Student: Which surface of the target, a bacterial BRCT domain-containing protein, does this 92-residue minibinder cover?

Target: MALEGKHQFGSIGETRVTFVGKKIDENRKDFLKKLLEVNGFEVVVQEEKRKSEDDPQLYTVGVTDMTFNPTVSIFQRRLKTIDGKHIVTRDYWEQVSEETKPQYWKI

Starting binder: SLEDQRILMEMLMHIRGKMTKKERRILREVLRVLKKTSDAKKIINRIIDILEKNDDLSEDFENVLFLIINMLKRDPSYREAIIRIIKYVLSQ

Predicted starting complex, target first:
């Protein structure tokens, strides 16, 4: 369970990163990359090696900001949606809902 | 701002009774570092070092440490307020 919500430092190639998604599919990778770049982060992506060409391509994604934590950033209302017009909610970050209504206090 | 301080207090009070012995020791170390220097970069780097060297912390505790980091990164003058909040929670 450390991989789902736990903070993890590491490297992609020679670049130190905070991981934001490990072994995720292309749709999730594209979403996180776009979202985090709109928010000013430098995003690094690594393609995972496949054992077979029949296996889906998976990716590992990190940001170079070692102070980044998605849960804290969401609580602090620091992330804007991809269109730049709304505050990211937990549901938006998790791609559970595409609704971009103003974030409410959910604590 | 006061909103960030309120969030830090709420998060710390939420985990106060659930912190492990190790987590309490780390929080005391963070308090010590906050009191020792006013250099926000040195404080932030120390907390990141703690996070890198300890992979057995709860997610809630890690989130507290990251909130502290980001408060200091945004406004180093939060240092005094963070000290007061940590001292209050540890005294409970």
């Amino acid at each position: 369970m450390a991989l789902e919500g736990k903070h993890q430092f590491g490297s992609i190639g020679e670049t130190r990163v905070t991981f934001v998604g490990k072994k995720i599919d292309e749709n999730r990778k594209d979403f996180l990359k776009k979202l985090l770049e709109v928010n000013g982060f430098e995003v690094v992506v690594q393609e995972e090696k496949r054992k077979s060409e029949d296996d889906p391509q998976l990716y590992t994604v990190g940001v170079t900001d070692m102070t980044f934590n998605p849960t804290v950033s969401i609580f602090q209302r620091r992330l804007k949606t991809i269109d730049g017009k709304h505050i990211v909610t937990r549901d938006y970050w998790e791609q559970v809902s595409e609704e971009t209504k103003p974030q409410y206090w959910k604590i | 701002s006061l909103e960030d301080q309120r969030i830090l207090m709420e998060m710390l009070m939420h985990i106060r009774g659930k912190m492990t012995k190790k987590e309490r020791r780390i929080l005391r170390e963070v308090l010590r570092v906050l009191k020792k220097t006013s250099d926000a970069k040195k404080i932030i780097n120390r907390i990141i070092d703690i996070l890198e060297k300890n992979d057995d912390l709860s997610e809630d505790f890690e989130n507290v440490l990251f909130l502290i980091i980001n408060m200091l990164k945004r406004d180093p003058s939060y240092r005094e307020a963070i000290i007061r909040i940590i001292k209050y929670v540890l005294s409970q």

Tutor: Mainly through helices 3 and 4, it covers the target's loops around Lys6, Thr67 and Arg78, strand residues Phe9 and Arg16, and a helical stretch including Val72 and Gln76. All structures, and each edit's effect on binding, are computed rather than measured.

Student: Take tyrosine in place of Glu3, which sits in binder helix 1 with no lasting target contact. Does that variant bind better or worse than the start?

Tutor: Far better, by prediction, and it becomes the working design. Tyr3 hydrogen-bonds to the target's Phe75 backbone and to Arg77, which it also lies against. The long aromatic side chain probably gives helix 1 an anchor that glutamate does not. Binder Phe66 also gains contact with target Phe9.

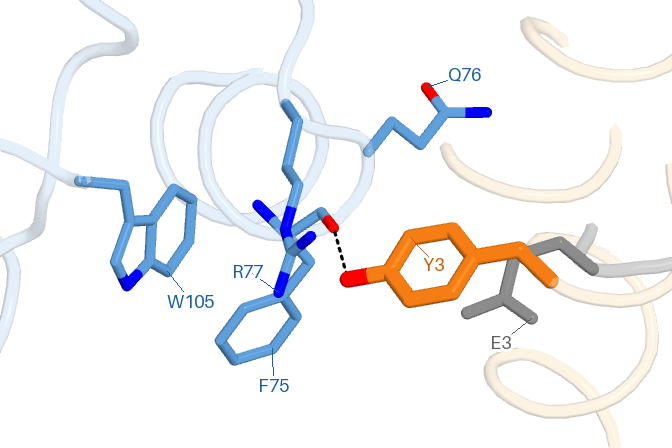
Tyrosine (orange) in place of binder Glu3 (gray), with target Phe75, Gln76, Arg77 and Trp105 (blue). Throughout, dashed lines are the polar contacts of just the one model drawn; the text goes by what most predictions agree on, which may be fewer bonds.

Student: Next door, binder Asp4 only grazes target Gln76. Tag leucine in place of Asp4: better, worse or tie.

Tutor: Worse, by a large predicted margin, so Asp4 stays. Leucine also just brushes Gln76, so the contacts don't explain it. Perhaps a greasy side chain is poorly suited to this polar edge.

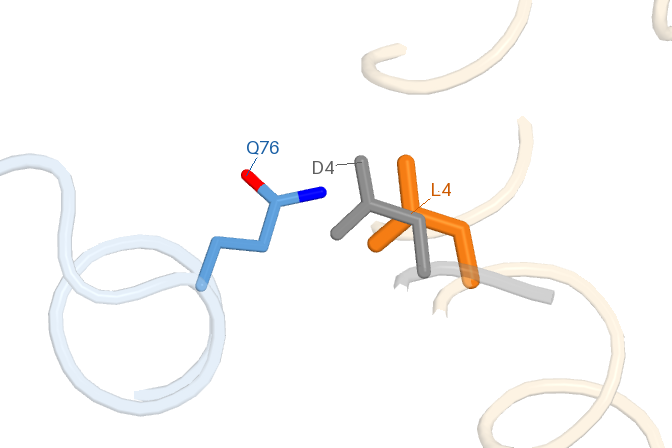
Leucine in place of binder Asp4, with target Gln76.

Student: Leu67, in binder helix 4, rests against target Val72 and Gln76. Claim: phenylalanine in place of Leu67 binds about as well as the working design. True or false?

Tutor: False; the variant is predicted to bind worse, and leucine remains. Phe67 keeps both partners and adds a backbone hydrogen bond with Gln76, while binder His14 meets target Ile107. However, binder Phe66 trades target Phe9 for Val72, suggesting that the bulkier ring disturbs the neighboring fit.

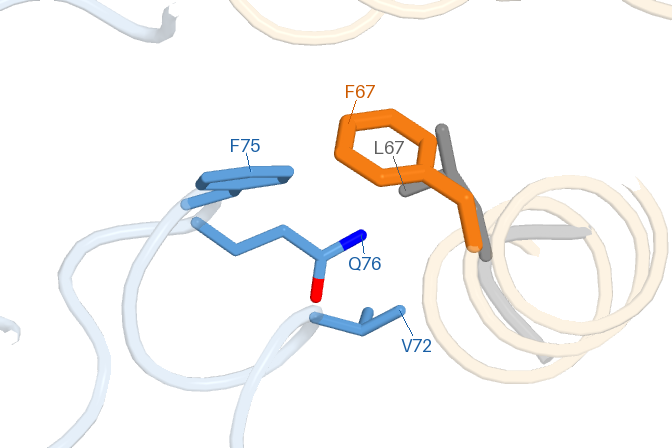
Phenylalanine in place of binder Leu67, with target Val72, Phe75 and Gln76.

Student: Glu52, in binder helix 3, touches target Phe9 and forms a salt bridge with target Arg16. If I order isoleucine in place of Glu52, should I expect better or worse binding?

Tutor: Neither; expect about the same, so Glu52 stays. Isoleucine keeps Phe9 but loses the bridge. Elsewhere, binder Asp55 meets target Lys6, binder Glu62 hydrogen-bonds to target Gln8, and binder Phe66 moves from target His7 to Gln8. The bridge may be worth little, or these shifts may compensate.

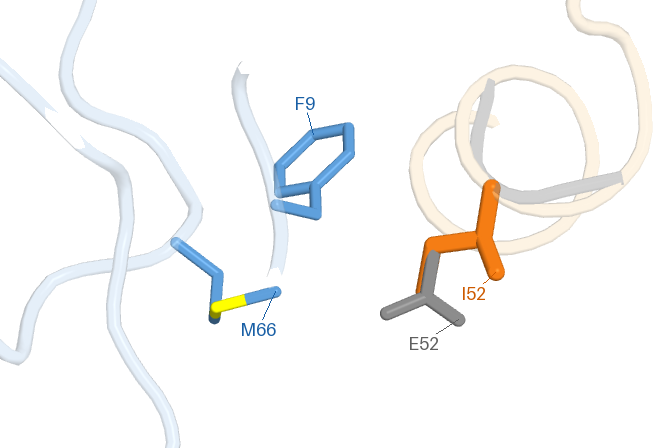
Isoleucine in place of binder Glu52, with target Phe9 and Met66 and the old binder overlaid on the new pose.

Student: Leu57, in a binder loop, makes a backbone hydrogen bond with target Lys6. How would you tag phenylalanine in place of Leu57: better, worse or tie?

Tutor: A predicted tie, and Leu57 is retained. The same bond persists, probably because a backbone interaction depends little on which side chain is attached.

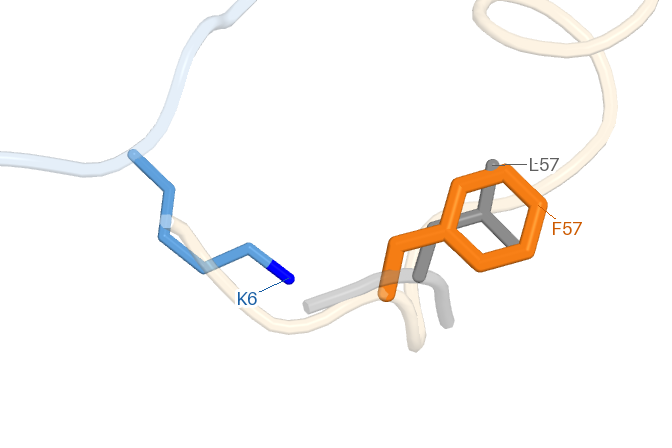
Phenylalanine in place of binder Leu57, with target Lys6.

Student: Arg74, in binder helix 4, sits near another positive charge, target Arg78. True or false: tyrosine in place of Arg74 leaves binding about equal?

Tutor: False; modelled binding improves, and this becomes the working design. Tyr74 lies against Arg78, likely replacing charge repulsion with a favorable contact between ring and cation. Binder Asp4 also gains a hydrogen bond to target Gln76, and binder Phe66 reaches target Val72.

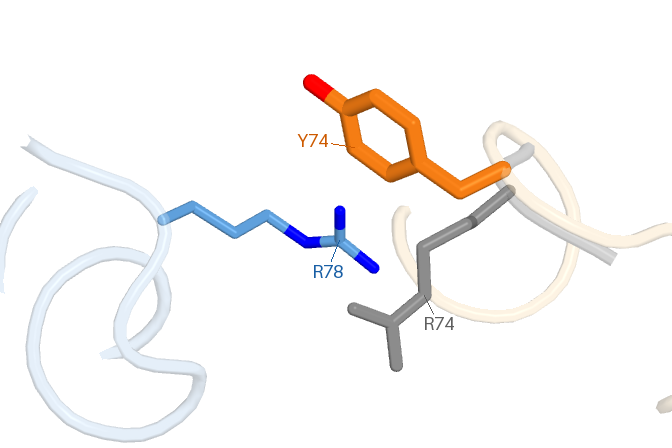
Tyrosine in place of binder Arg74, with target Arg78.

Student: Glu62, in binder helix 4, starts out salt-bridged to target Lys6 but now hardly reaches it. I'm weighing an order for lysine in place of Glu62. Better or worse?

Tutor: Better; predicted binding rises, and Lys62 is carried forward. It hydrogen-bonds to the backbone of target His7, as binder Glu59 now does too. Lysine's flexible chain ends in a hydrogen-bond donor, which plausibly suits an exposed backbone carbonyl better than glutamate does.

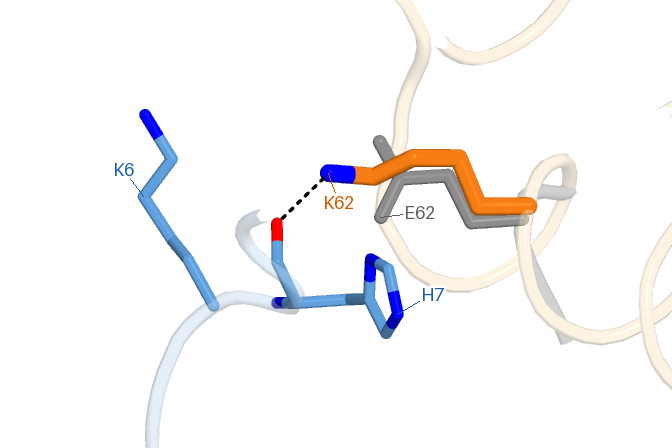
Lysine in place of binder Glu62, with target Lys6 and His7.

Student: Then tag phenylalanine in place of Lys62, the residue bonded to that His7 backbone. Better, worse or tie?

Tutor: Far worse in the predictions, so lysine stays. The ring touches target His7 but cannot supply the hydrogen bond. Binder Phe66 gains target Phe68, while binder Glu59 loses its hold on target Lys6 and His7. This loop seems to need polar partners more than added bulk.

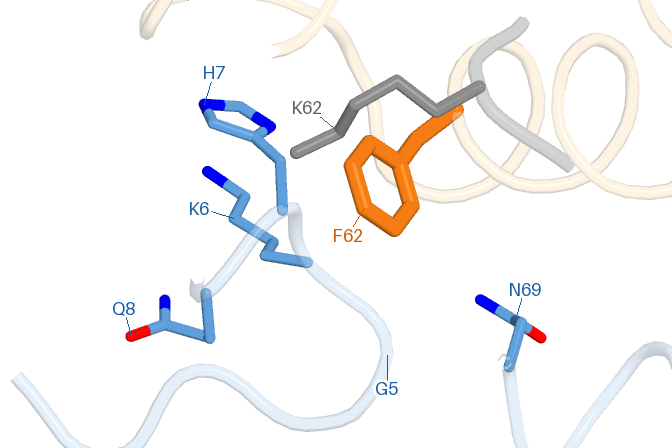
Phenylalanine in place of binder Lys62, with target Gly5, Lys6, His7, Gln8 and Asn69.

Student: Leu51, in binder helix 3, leans on target Phe9. I claim that valine in place of Leu51 binds about equally. Is that true?

Tutor: True, as computed, and the working design keeps leucine. Valine still reaches Phe9, so a smaller hydrophobic side chain appears sufficient here.

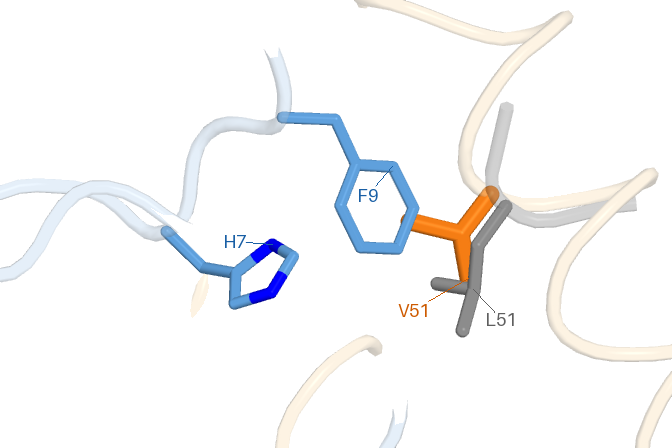
Valine in place of binder Leu51, with target His7 and Phe9.

Student: Binder Tyr74 lies against target Arg78. Would ordering phenylalanine in place of Tyr74 get me better or worse binding?

Tutor: Neither; the prediction is about the same, and Tyr74 stays. Phenylalanine also rests on Arg78. That suggests the hydroxyl is dispensable, and that the advantage over arginine comes from the ring, the removal of positive charge, or both.

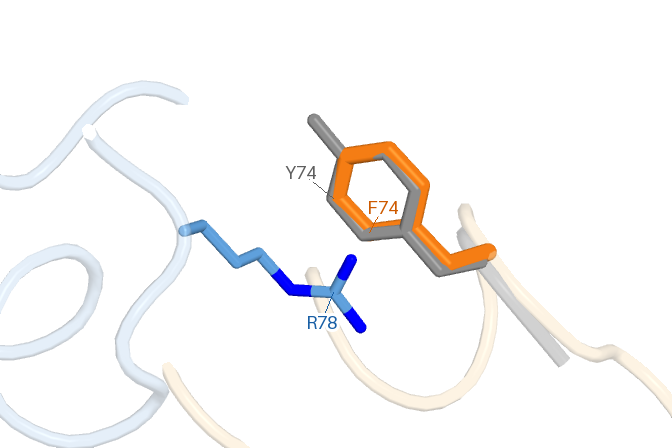
Phenylalanine in place of binder Tyr74, with target Arg78.

Student: Ile48, in binder helix 3, contacts target Met66. Which tag fits alanine in place of Ile48: better, worse or tie?

Tutor: Worse, with a large predicted drop, so isoleucine is kept. Ala48 has no stable contact with the target, although binder Asn63 picks up target Val72. A methyl group is probably too short to cover the methionine, leaving a gap in the hydrophobic patch.

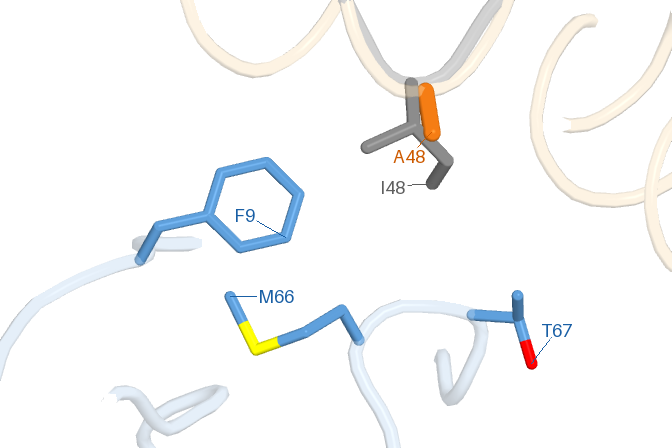
Alanine in place of binder Ile48, with target Phe9, Met66 and Thr67.

Student: Asn70, in binder helix 4, hydrogen-bonds to the backbone of target Thr67. True or false: serine in place of Asn70 roughly matches the working design?

Tutor: True, their predicted binding is about equal, and Asn70 remains. Serine bonds to target Gln76 and Arg78 instead, and binder Asn63 gains target Val72. The new polar partners may make up for the lost one.

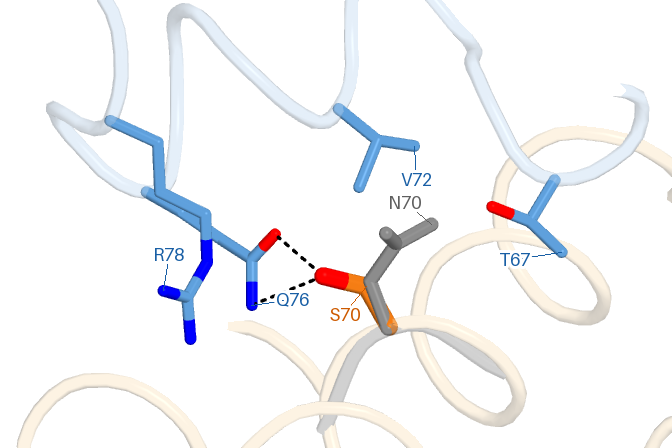
Serine in place of binder Asn70, with target Thr67, Val72, Gln76 and Arg78.

Student: On the same helix, Ile69 sits against target Thr67. Suppose I order leucine in place of Ile69. Does binding improve or drop?

Tutor: Neither; it is modelled as about the same, so Ile69 stays. Leucine keeps the Thr67 contact, which apparently tolerates either branching pattern in a side chain of this size.

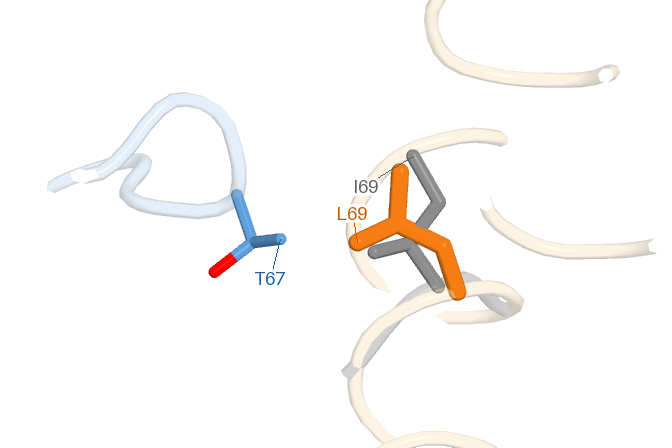
Leucine in place of binder Ile69, with target Thr67.

Student: Back to binder Glu52, which touches target Phe9 and pairs with target Arg16. Better, worse or tie for methionine in place of Glu52?

Tutor: A computed tie, leaving glutamate in place. Methionine gives up the salt bridge and lies against target Phe9 and Met66. Together with the isoleucine variant, this suggests the charge is optional when the side chain still covers Phe9.

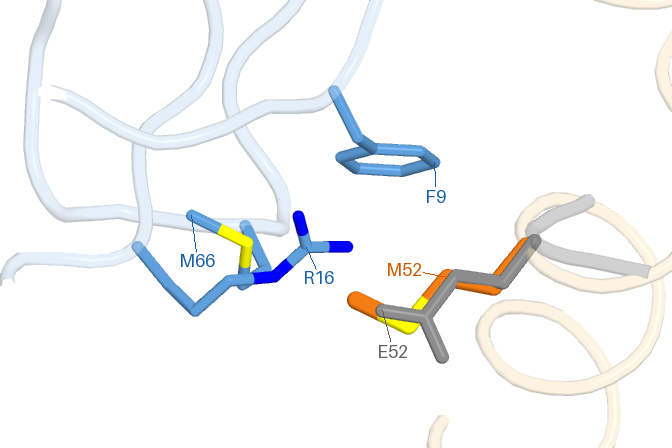
Methionine in place of binder Glu52, with target Phe9, Arg16 and Met66.

Student: Glu59, in binder helix 4, touches target Lys6 and hydrogen-bonds to the target's His7 backbone. Claim: asparagine in place of Glu59 makes little difference. True or false?

Tutor: False; predicted binding drops, and Glu59 stays. Asparagine keeps those contacts and adds a hydrogen bond to the target's Gly5 backbone. Farther away, though, salt bridges vanish between binder Asp4 and target Arg78, and between binder Glu52 and target Arg16. The shorter, neutral side chain may shift how the binder sits, but the local contacts don't explain the loss.

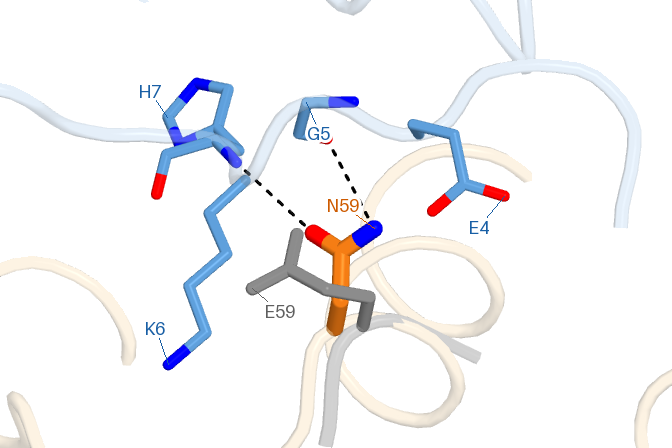
Asparagine in place of binder Glu59, with target Glu4, Gly5, Lys6 and His7.

Student: Binder Leu67 still rests on target Val72 and Gln76. I'm deciding whether to order arginine in place of Leu67. Better or worse?

Tutor: Far worse, according to the predictions, so leucine stays. Arginine keeps Gln76 but loses Val72, which binder Asn70 now touches. Binder Tyr3 loses its bond to the target's Phe75 backbone, and binder Asp4 its bonds to target Gln76 and Arg78. As with phenylalanine, a larger residue seems to fit poorly, and a positive charge near the target's arginines may further unsettle helix 1.

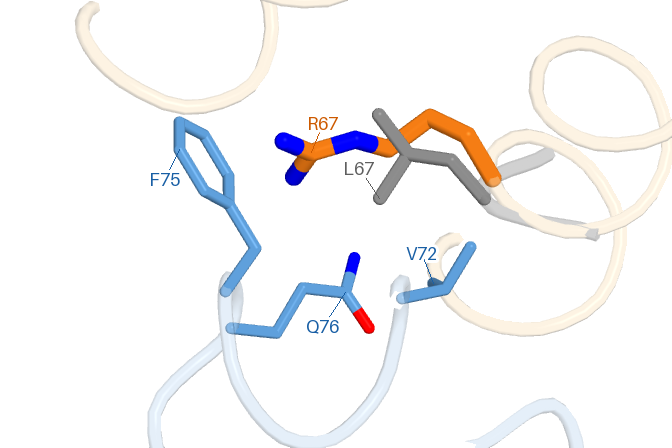
Arginine in place of binder Leu67, with target Val72, Phe75 and Gln76.

Student: Which design comes out best overall?

Tutor: The one with tyrosine in place of Glu3, lysine in place of Glu62 and tyrosine in place of Arg74. It is predicted to bind far better than the start, and its interface is modelled with confidence.

Its sequence: SLYDQRILMEMLMHIRGKMTKKERRILREVLRVLKKTSDAKKIINRIIDILEKNDDLSEDFKNVLFLIINMLKYDPSYREAIIRIIKYVLSQ

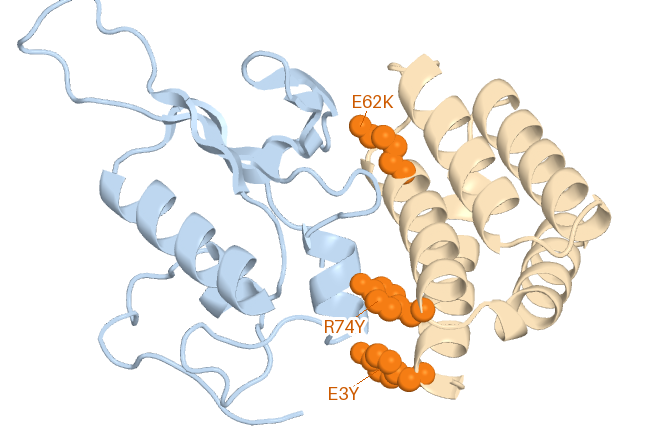
The whole final complex, with the target pale blue, the binder pale orange and the side chains that differ from the start as orange spheres.

Student: So what does this target want from a binder?

Tutor: The predictions favor aromatic residues beside the target's arginines: tyrosine at binder position 3 for Arg77, and tyrosine or phenylalanine at 74 for Arg78. They favor polar partners for the target's His7 backbone, supplied by binder Lys62 and Glu59, and aspartate over leucine at position 4. Hydrophobic contacts appear to need a matching size, with binder Ile48 on target Met66 and binder Leu67 on target Val72.

Binder positions 51, 52, 57, 69 and 70 tolerate the replacements tried. Binder Ile7, Met11, Asn63, Phe66 and Lys73 also line the interface, but no variant tests their importance. For predicted binding, avoid arginine at 74, phenylalanine at 62, asparagine at 59, alanine at 48, and a bulky ring or positive charge at 67.